Substitutions in a minibinder against a Bacillaceae STAS/SEC14 domain-containing protein

The target was a STAS/SEC14 domain-containing protein from Bacillaceae.

Target sequence: MYQTRILEHQDIIDRLVSEIANSVFEEHPGLVELYGEKGRSQAMADLQKHFHFLQTAFRMQAPEIFTDHVKWLYNVLSSRRIDIRYVITGLSEMKKRVGQLPPVKESFYCSCISEAIHWLSESCPS

Starting binder sequence: DEVEEILKEALAIQESSALNILAFIRDINPDGGNDEELAEAERFVRRESAKKMKKLKERILKKAQ

Here is the predicted structure of the unmutated complex.
Amino acid sequence: MYQTRILEHQDIIDRLVSEIANSVFEEHPGLVELYGEKGRSQAMADLQKHFHFLQTAFRMQAPEIFTDHVKWLYNVLSSRRIDIRYVITGLSEMKKRVGQLPPVKESFYCSCISEAIHWLSESCPS
Amino acid sequence: DEVEEILKEALAIQESSALNILAFIRDINPDGGNDEELAEAERFVRRESAKKMKKLKERILKKAQ
């Protein structure tokens, strides 16, 4: 109920979020076993927030709004020893699908997501 | 002003997201997590959100000048 800002392209983003969550759980079937429906709901909520941060970063022309969010999230998760791979998978799946947004947003979002993935890959052991 | 409202919204969403993830981590932990550990993590998230808000606001407002 508390929506102080409406995410632009919400109908498209709702569909993308559902598709991305499905893909993450298809690639990582053990997540369904471990986390169930709570895990899927959390992943979808997280993806919506990622798009919200991308929109804010785009409006402010400040990519660091998104990349700092991801770095902060990583610090929280890694301090609790949560497997960061599902976050990286989610970001990768987002990157594949932002082509459905207007070209100027697609370009900006891809750049932000790529930088975040790169940072996570350097910070996480394989 | 619109810039400040956008930043406040973004940082509130970040704080809420972090608290949600901590609650989810507790829910999936077989032991349910340590309540004091969770409370400490929540205080940390709130402190870091306040610091980030201050820094981001200063940076964005400086650019606008």

All structures and binding outcomes here are computed predictions, and experiments might show otherwise.

Design 1. I28H replaced Ile28 in the first helix of the starting binder, which served as the current lead. That binder could not be placed reliably on the target, so Ile28 had no assignable contacts. Once I28H was introduced, the protein became a weaker binder in the prediction. Its placement remained uncertain, leaving no structural explanation, and the substitution was dropped.

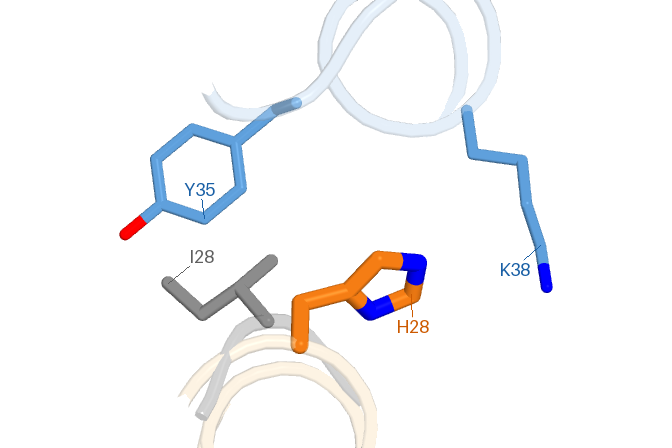
I28H near target Tyr35 and Lys38, with the old side chain in gray, the new one in orange and target residues in blue. The close-ups each come from a single predicted structure, whose polar contacts are dashed; the discussion ignores those that don't recur across predictions.

Design 2. F24L+R59Y changed Phe24 in the first helix and Arg59 in the second, neither of which had known contacts. The variant's predicted grip on the target loosened. No dependable binding mode emerged, and the loss could not be assigned to either substitution. Both were discarded.

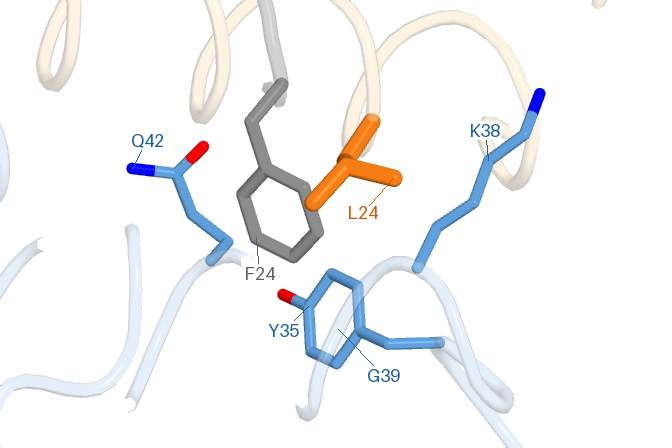
F24L beside target Tyr35, Lys38, Gly39 and Gln42.

Design 3. Q14H altered first-helix Gln14, whose partners were likewise undefined. Relative to the current lead, the variant was predicted to bind about the same. His14 was modelled against target Phe53 and Trp72, with a hydrogen bond to target His69. These contacts suited an aromatic, polar ring but brought no evident benefit, and Q14H was not kept.

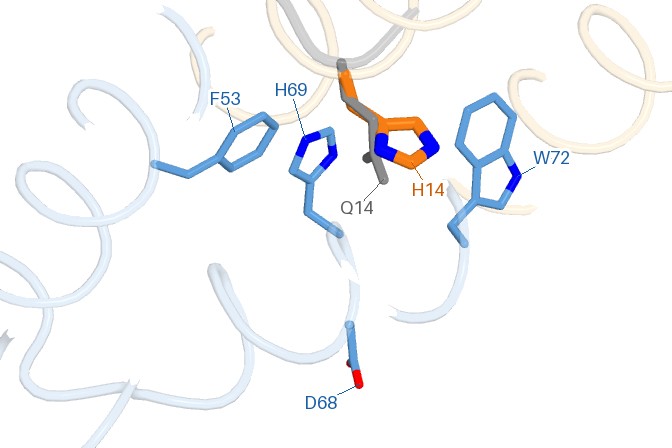
Q14H with target Phe53, Asp68, His69 and Trp72.

Design 4. F24V returned to the binder's Phe24, still without an established position on the target. Introduced alone, it was a setback for predicted binding and was rejected. The complex remained unresolved, but both smaller replacements had now appeared in poorer designs, suggesting that a large or aromatic side chain was useful here.

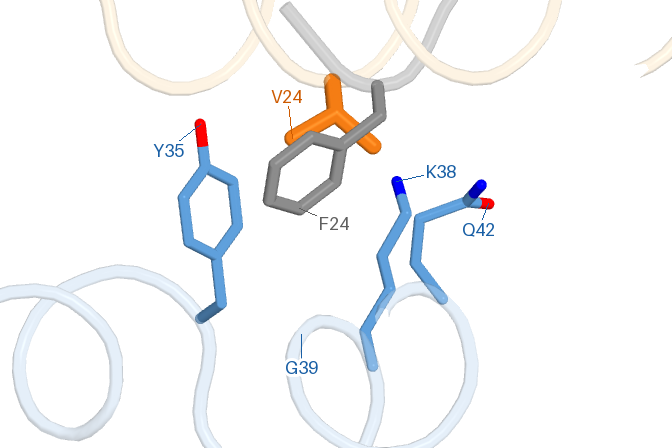
F24V beside target Tyr35, Lys38, Gly39 and Gln42.

Design 5. I25F+K52Q replaced first-helix Ile25 and second-helix Lys52, for which no contacts could be assigned. The variant's predicted engagement with the target intensified. Phe25 lay against target Tyr35, Ile82 and Tyr86, while Gln52 rested on target Trp72 and hydrogen-bonded to the backbone of target Asp68. An aromatic ring in a nonpolar patch and an amide paired with the backbone could each have helped, but their contributions were not separated. This design became the current lead.

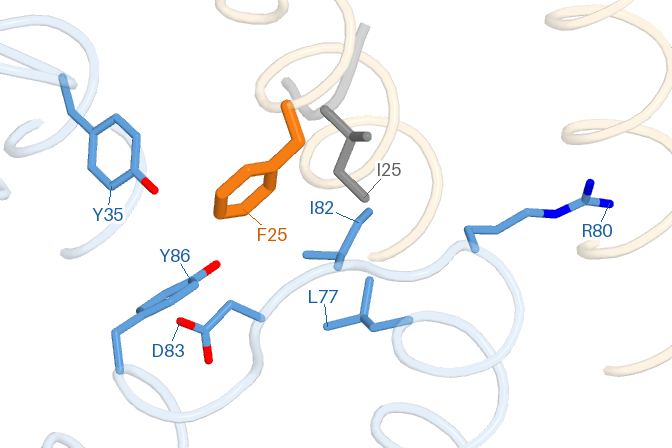
I25F among target Tyr35, Leu77, Arg80, Ile82 and Tyr86.

Design 6. L11V shortened Leu11, a first-helix residue that only grazed target Phe53. With this substitution, the modelled binder became neither tighter nor weaker. Val11 made no persistent contact with the target, so the position probably contributed little to the interface. Leucine was retained.

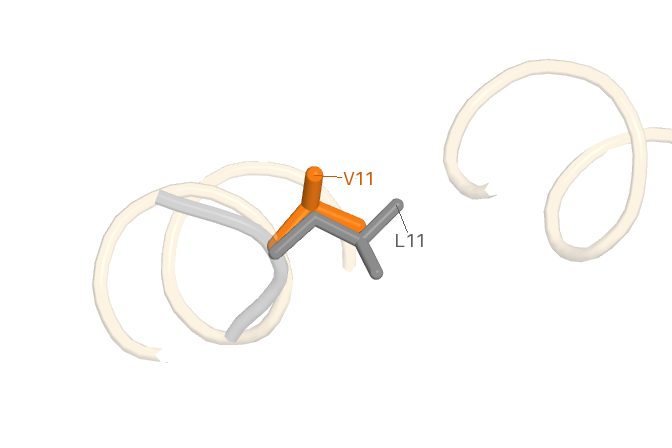
L11V, with no target residue close enough to be drawn.

Design 7. E9D+I21N changed two first-helix residues. Glu9 had brushed target Ile6 and His52, and Ile21 had packed against target Asp46 and Leu77. The variant's computed grip loosened. Asp9 hydrogen-bonded to target Thr4, and Asn21 to target Gln42 and Asp46. Binder Val45 gained contact with target Val76, while binder Lys63 lost a hydrogen bond to the target's Gln61 backbone. The new polar bonds may not have repaid the loss of nonpolar packing, although neither substitution was tested alone. The pair was dropped.

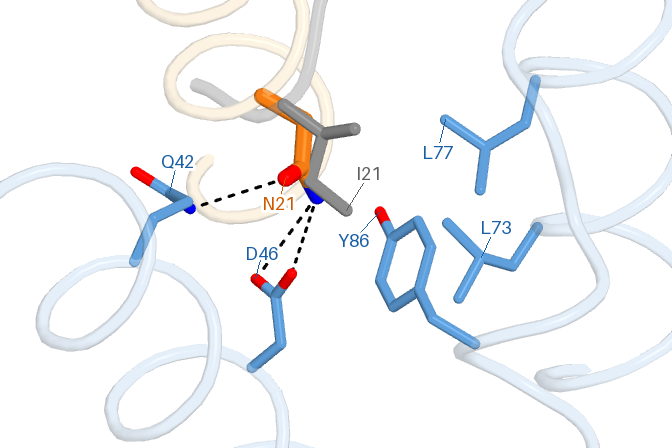
I21N with target Gln42, Asp46, Leu73, Leu77 and Tyr86.

Design 8. A18E put a long, acidic side chain in place of first-helix Ala18, which had sat against target Trp72. Relative to the current lead, the variant was predicted to bind far better. Glu18 itself made only marginal contact with Trp72, but the binder shifted on the target. Binder Ile6 now packed against target Arg59, binder Glu9 formed a salt bridge with that arginine, and binder Ser16 hydrogen-bonded to target Lys49. Binder Val3 left target Met60, and binder Ala10 and Gln14 left target Phe53. Glutamate may have disfavored the earlier placement and so promoted a better one. A18E was carried forward in the new lead.

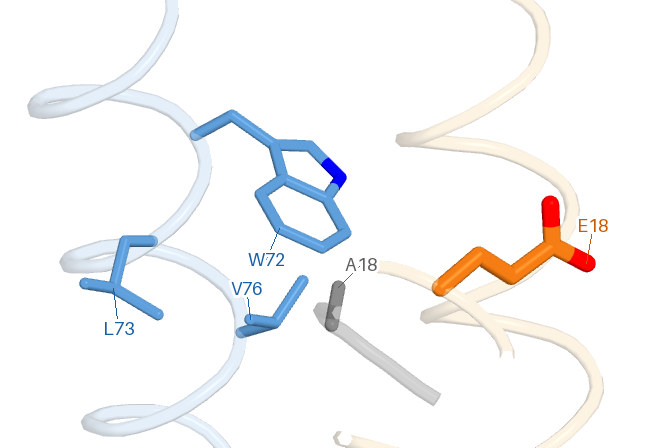
A18E near target Trp72, Leu73 and Val76.

Design 9. I13A+I21V trimmed two first-helix isoleucines. Ile13 had contacted target Lys49, His52 and Phe53, and Ile21 had contacted target Trp72, Leu73 and Val76. Together the substitutions were neutral for predicted binding. Ala13 kept the same partners, Val21 lost only Leu73, and binder Glu48 gained a hydrogen bond to target Asn75 and packing on target Val76. Smaller nonpolar residues apparently sufficed, but neither was adopted.

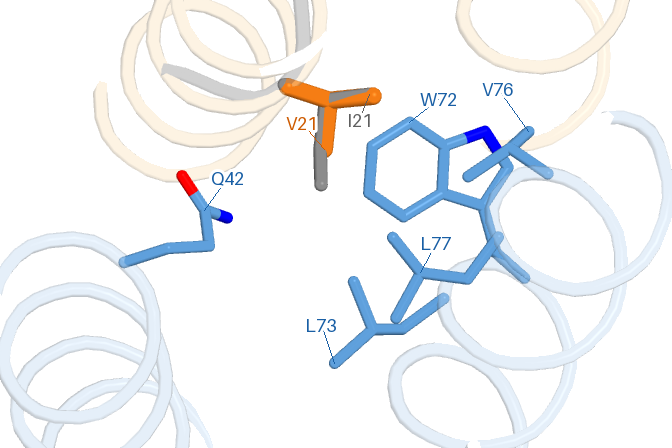
I21V with target Gln42, Trp72, Leu73, Val76 and Leu77.

Design 10. N20D placed a negative charge at first-helix Asn20, which had hydrogen-bonded to target Lys49. The variant's modelled engagement remained steady. Asp20 formed a salt bridge with that lysine, binder Ser17 packed against it, and binder Pro30 reached target Arg80 and Ile82. However, binder Ser16 lost its bond to Lys49, and binder Ile21 left target Val76. Gains and losses may have cancelled, and the lead was unchanged.

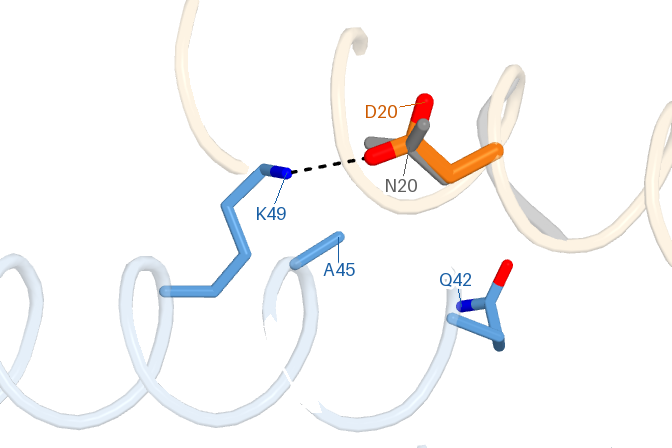
N20D near target Gln42, Ala45 and Lys49.

Design 11. D27F+S49T replaced first-helix Asp27, which had packed and formed a salt bridge with target Lys38, and second-helix Ser49, which had rested on target Trp72. With both introduced, the binder was predicted to be neither tighter nor weaker. Phe27 kept the packing without the charge pair, and Thr49 hydrogen-bonded to Trp72. Binder Glu48 engaged target Asn75 and Val76, while binder Ile21 and Phe44 lost target Leu73 and Val76, respectively. The exchange appeared roughly even and was not kept.

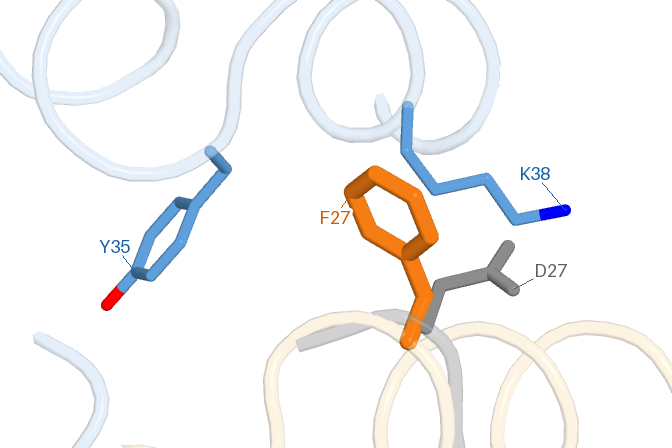
D27F beside target Tyr35 and Lys38.

Design 12. E48Q removed the charge from second-helix Glu48, which lay at the fringe of target Trp72, Asn75 and Val76. The predicted grip neither tightened nor loosened. Gln48 packed against Val76, but with no salt bridge at stake, acid and amide seemed interchangeable. Glutamate stayed.

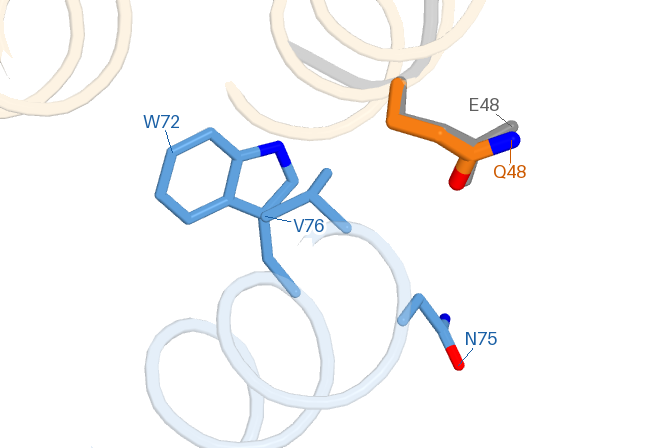
E48Q near target Trp72, Asn75 and Val76.

Design 13. K55L made a nonpolar residue of second-helix Lys55, which had only skimmed target Asp68. In the model, the variant bound about as well as the current lead. Leu55 lay against Asp68, and binder Asp27 traded its salt bridge with target Lys38 for a backbone hydrogen bond. A carboxylate offers leucine little nonpolar surface, which may explain the lack of gain. K55L was set aside.

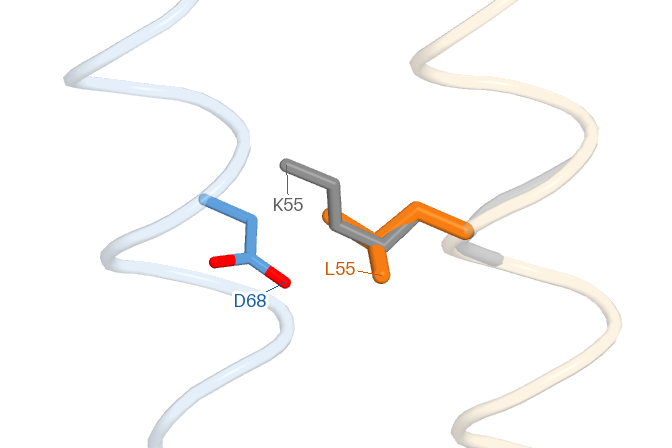
K55L next to target Asp68.

Design 14. I21V+D27F combined substitutions at binder Ile21, which had packed on target Trp72, Leu73 and Val76, and binder Asp27, the partner of target Lys38. The combination was a neutral change for computed binding. Val21 again lost Leu73, Phe27 lay against Lys38, and binder Phe24 gained target Leu77. Neither the Leu73 contact nor the salt bridge appeared essential, and the lead stood.

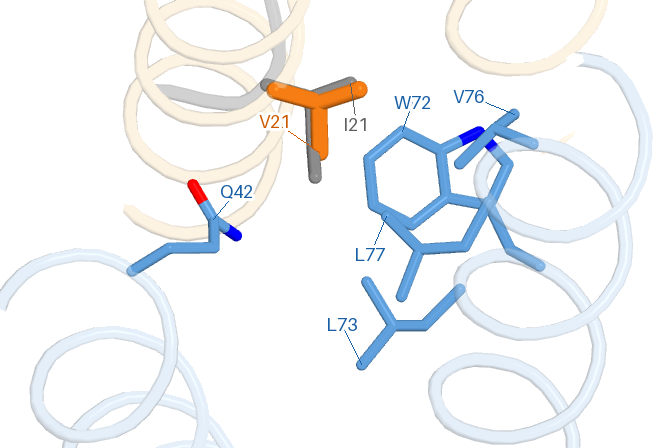
I21V among target Gln42, Trp72, Leu73, Val76 and Leu77.

Design 15. E15D+K55L changed first-helix Glu15, which had no lasting target contact, and second-helix Lys55, on the edge of target Asp68. Predicted engagement held steady. Asp15 also stayed clear of the target, and Leu55 again met Asp68. Binder Ile21 lost target Leu73, and binder Arg59 lost its salt bridge to target Glu64. Both substituted positions seemed peripheral, and neither change was retained.

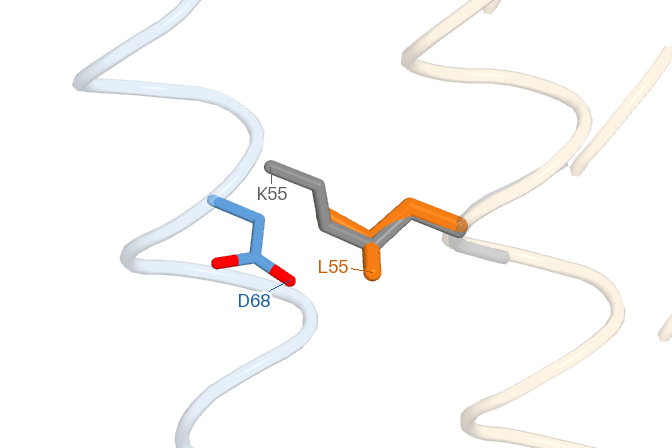
K55L beside target Asp68.

Design 16. D27F+E37K replaced binder Asp27, paired with target Lys38, and reversed the charge of second-helix Glu37, which had lightly touched target Arg80. Once both were introduced, the binder was expected to be neither tighter nor weaker. Phe27 packed on Lys38, Lys37 stayed at the margin of Arg80, and binder Arg59 lost its salt bridge to target Glu64. Position 37 was probably too loosely engaged for its charge to matter. The pair was not adopted.

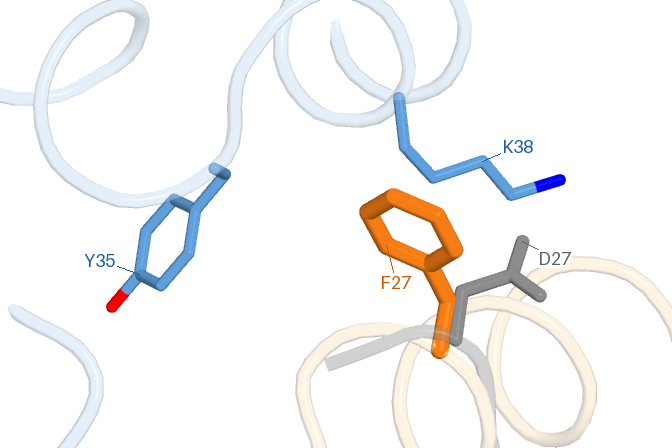
D27F near target Tyr35 and Lys38.

Design 17. I21A reduced binder Ile21, which had lain against target Trp72, Leu73 and Val76, to a methyl side chain. The variant's modelled grip was essentially unchanged. Ala21 made only glancing contact with target Gln42, Trp72 and Val76, while binder Phe25 gained Val76 and binder Phe44 lost it. Neighboring packing may have compensated, so bulk at position 21 seemed dispensable. Isoleucine remained in the lead.

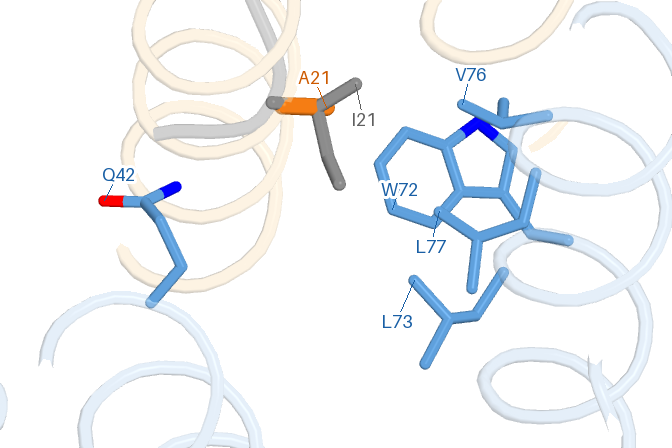
I21A with target Gln42, Trp72, Leu73, Val76 and Leu77.

Design 18. I6V shortened first-helix Ile6, which had packed against target Arg59 and Met60. Relative to the current lead, the variant was predicted to bind the same. Val6 lost Arg59 but kept Met60, suggesting that the remaining nonpolar contact was enough. The substitution was not carried forward.

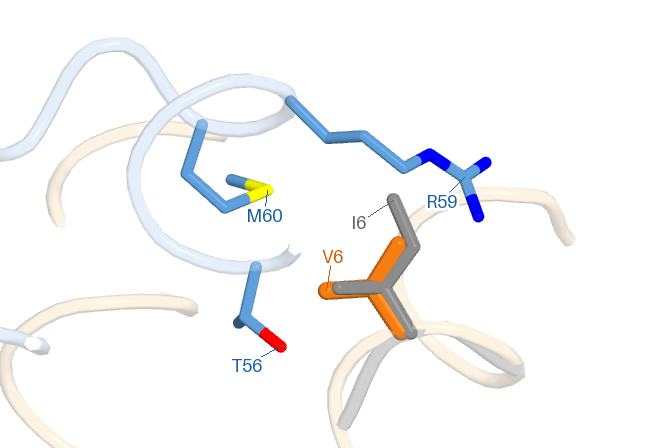
I6V near target Thr56, Arg59 and Met60.

The best design overall was design 8, carrying A18E+I25F+K52Q. It was predicted to bind far better than the starting binder and had a confidently modelled interface.

Final binder sequence: DEVEEILKEALAIQESSELNILAFFRDINPDGGNDEELAEAERFVRRESAKQMKKLKERILKKAQ

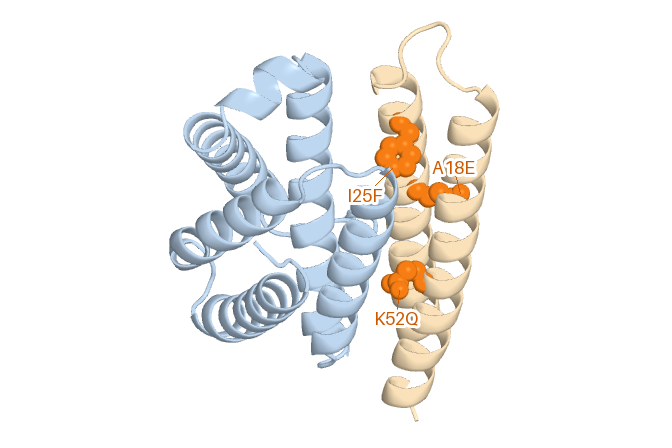
The final complex, with the target in pale blue, the binder in pale orange and side chains that differ from the start as orange spheres.

The predictions favored two helices covering a long, largely nonpolar target surface. At one end, binder Phe24, Phe25 and Ile28 together covered target Tyr35, Arg80 and Ile82. In the middle, binder Ser17, Ile21, Ser49 and Gln52 surrounded target Trp72, binder Phe44 and Val45 met target Val76, and binder Ile13 and Leu56 met target Phe53. At the other end, binder Ile6 and Ile60 packed on target Met60.

Polar partners completed the modelled interface. Binder Glu9 paired with target Arg59, binder Ser16 and Asn20 with target Lys49, and binder Arg59 with target Glu64 and Asp68. Binder Gln52 and Lys63 hydrogen-bonded to the target backbone.

For this target, the predictions favored aromatic residues at binder positions 24 and 25, glutamine at 52 (introduced only together with Phe25), and above all glutamate at 18, which apparently acted by repositioning the binder. Smaller nonpolar residues were tolerated at 6, 13 and 21, and the salt bridge from 27 was replaceable. Changes at the peripheral positions 11, 15, 37, 48 and 55 offered no predicted gain. The predictions argued against shrinking Phe24, placing histidine at 28 and combining Asp9 with Asn21, although all were tested before the binder reached its final placement.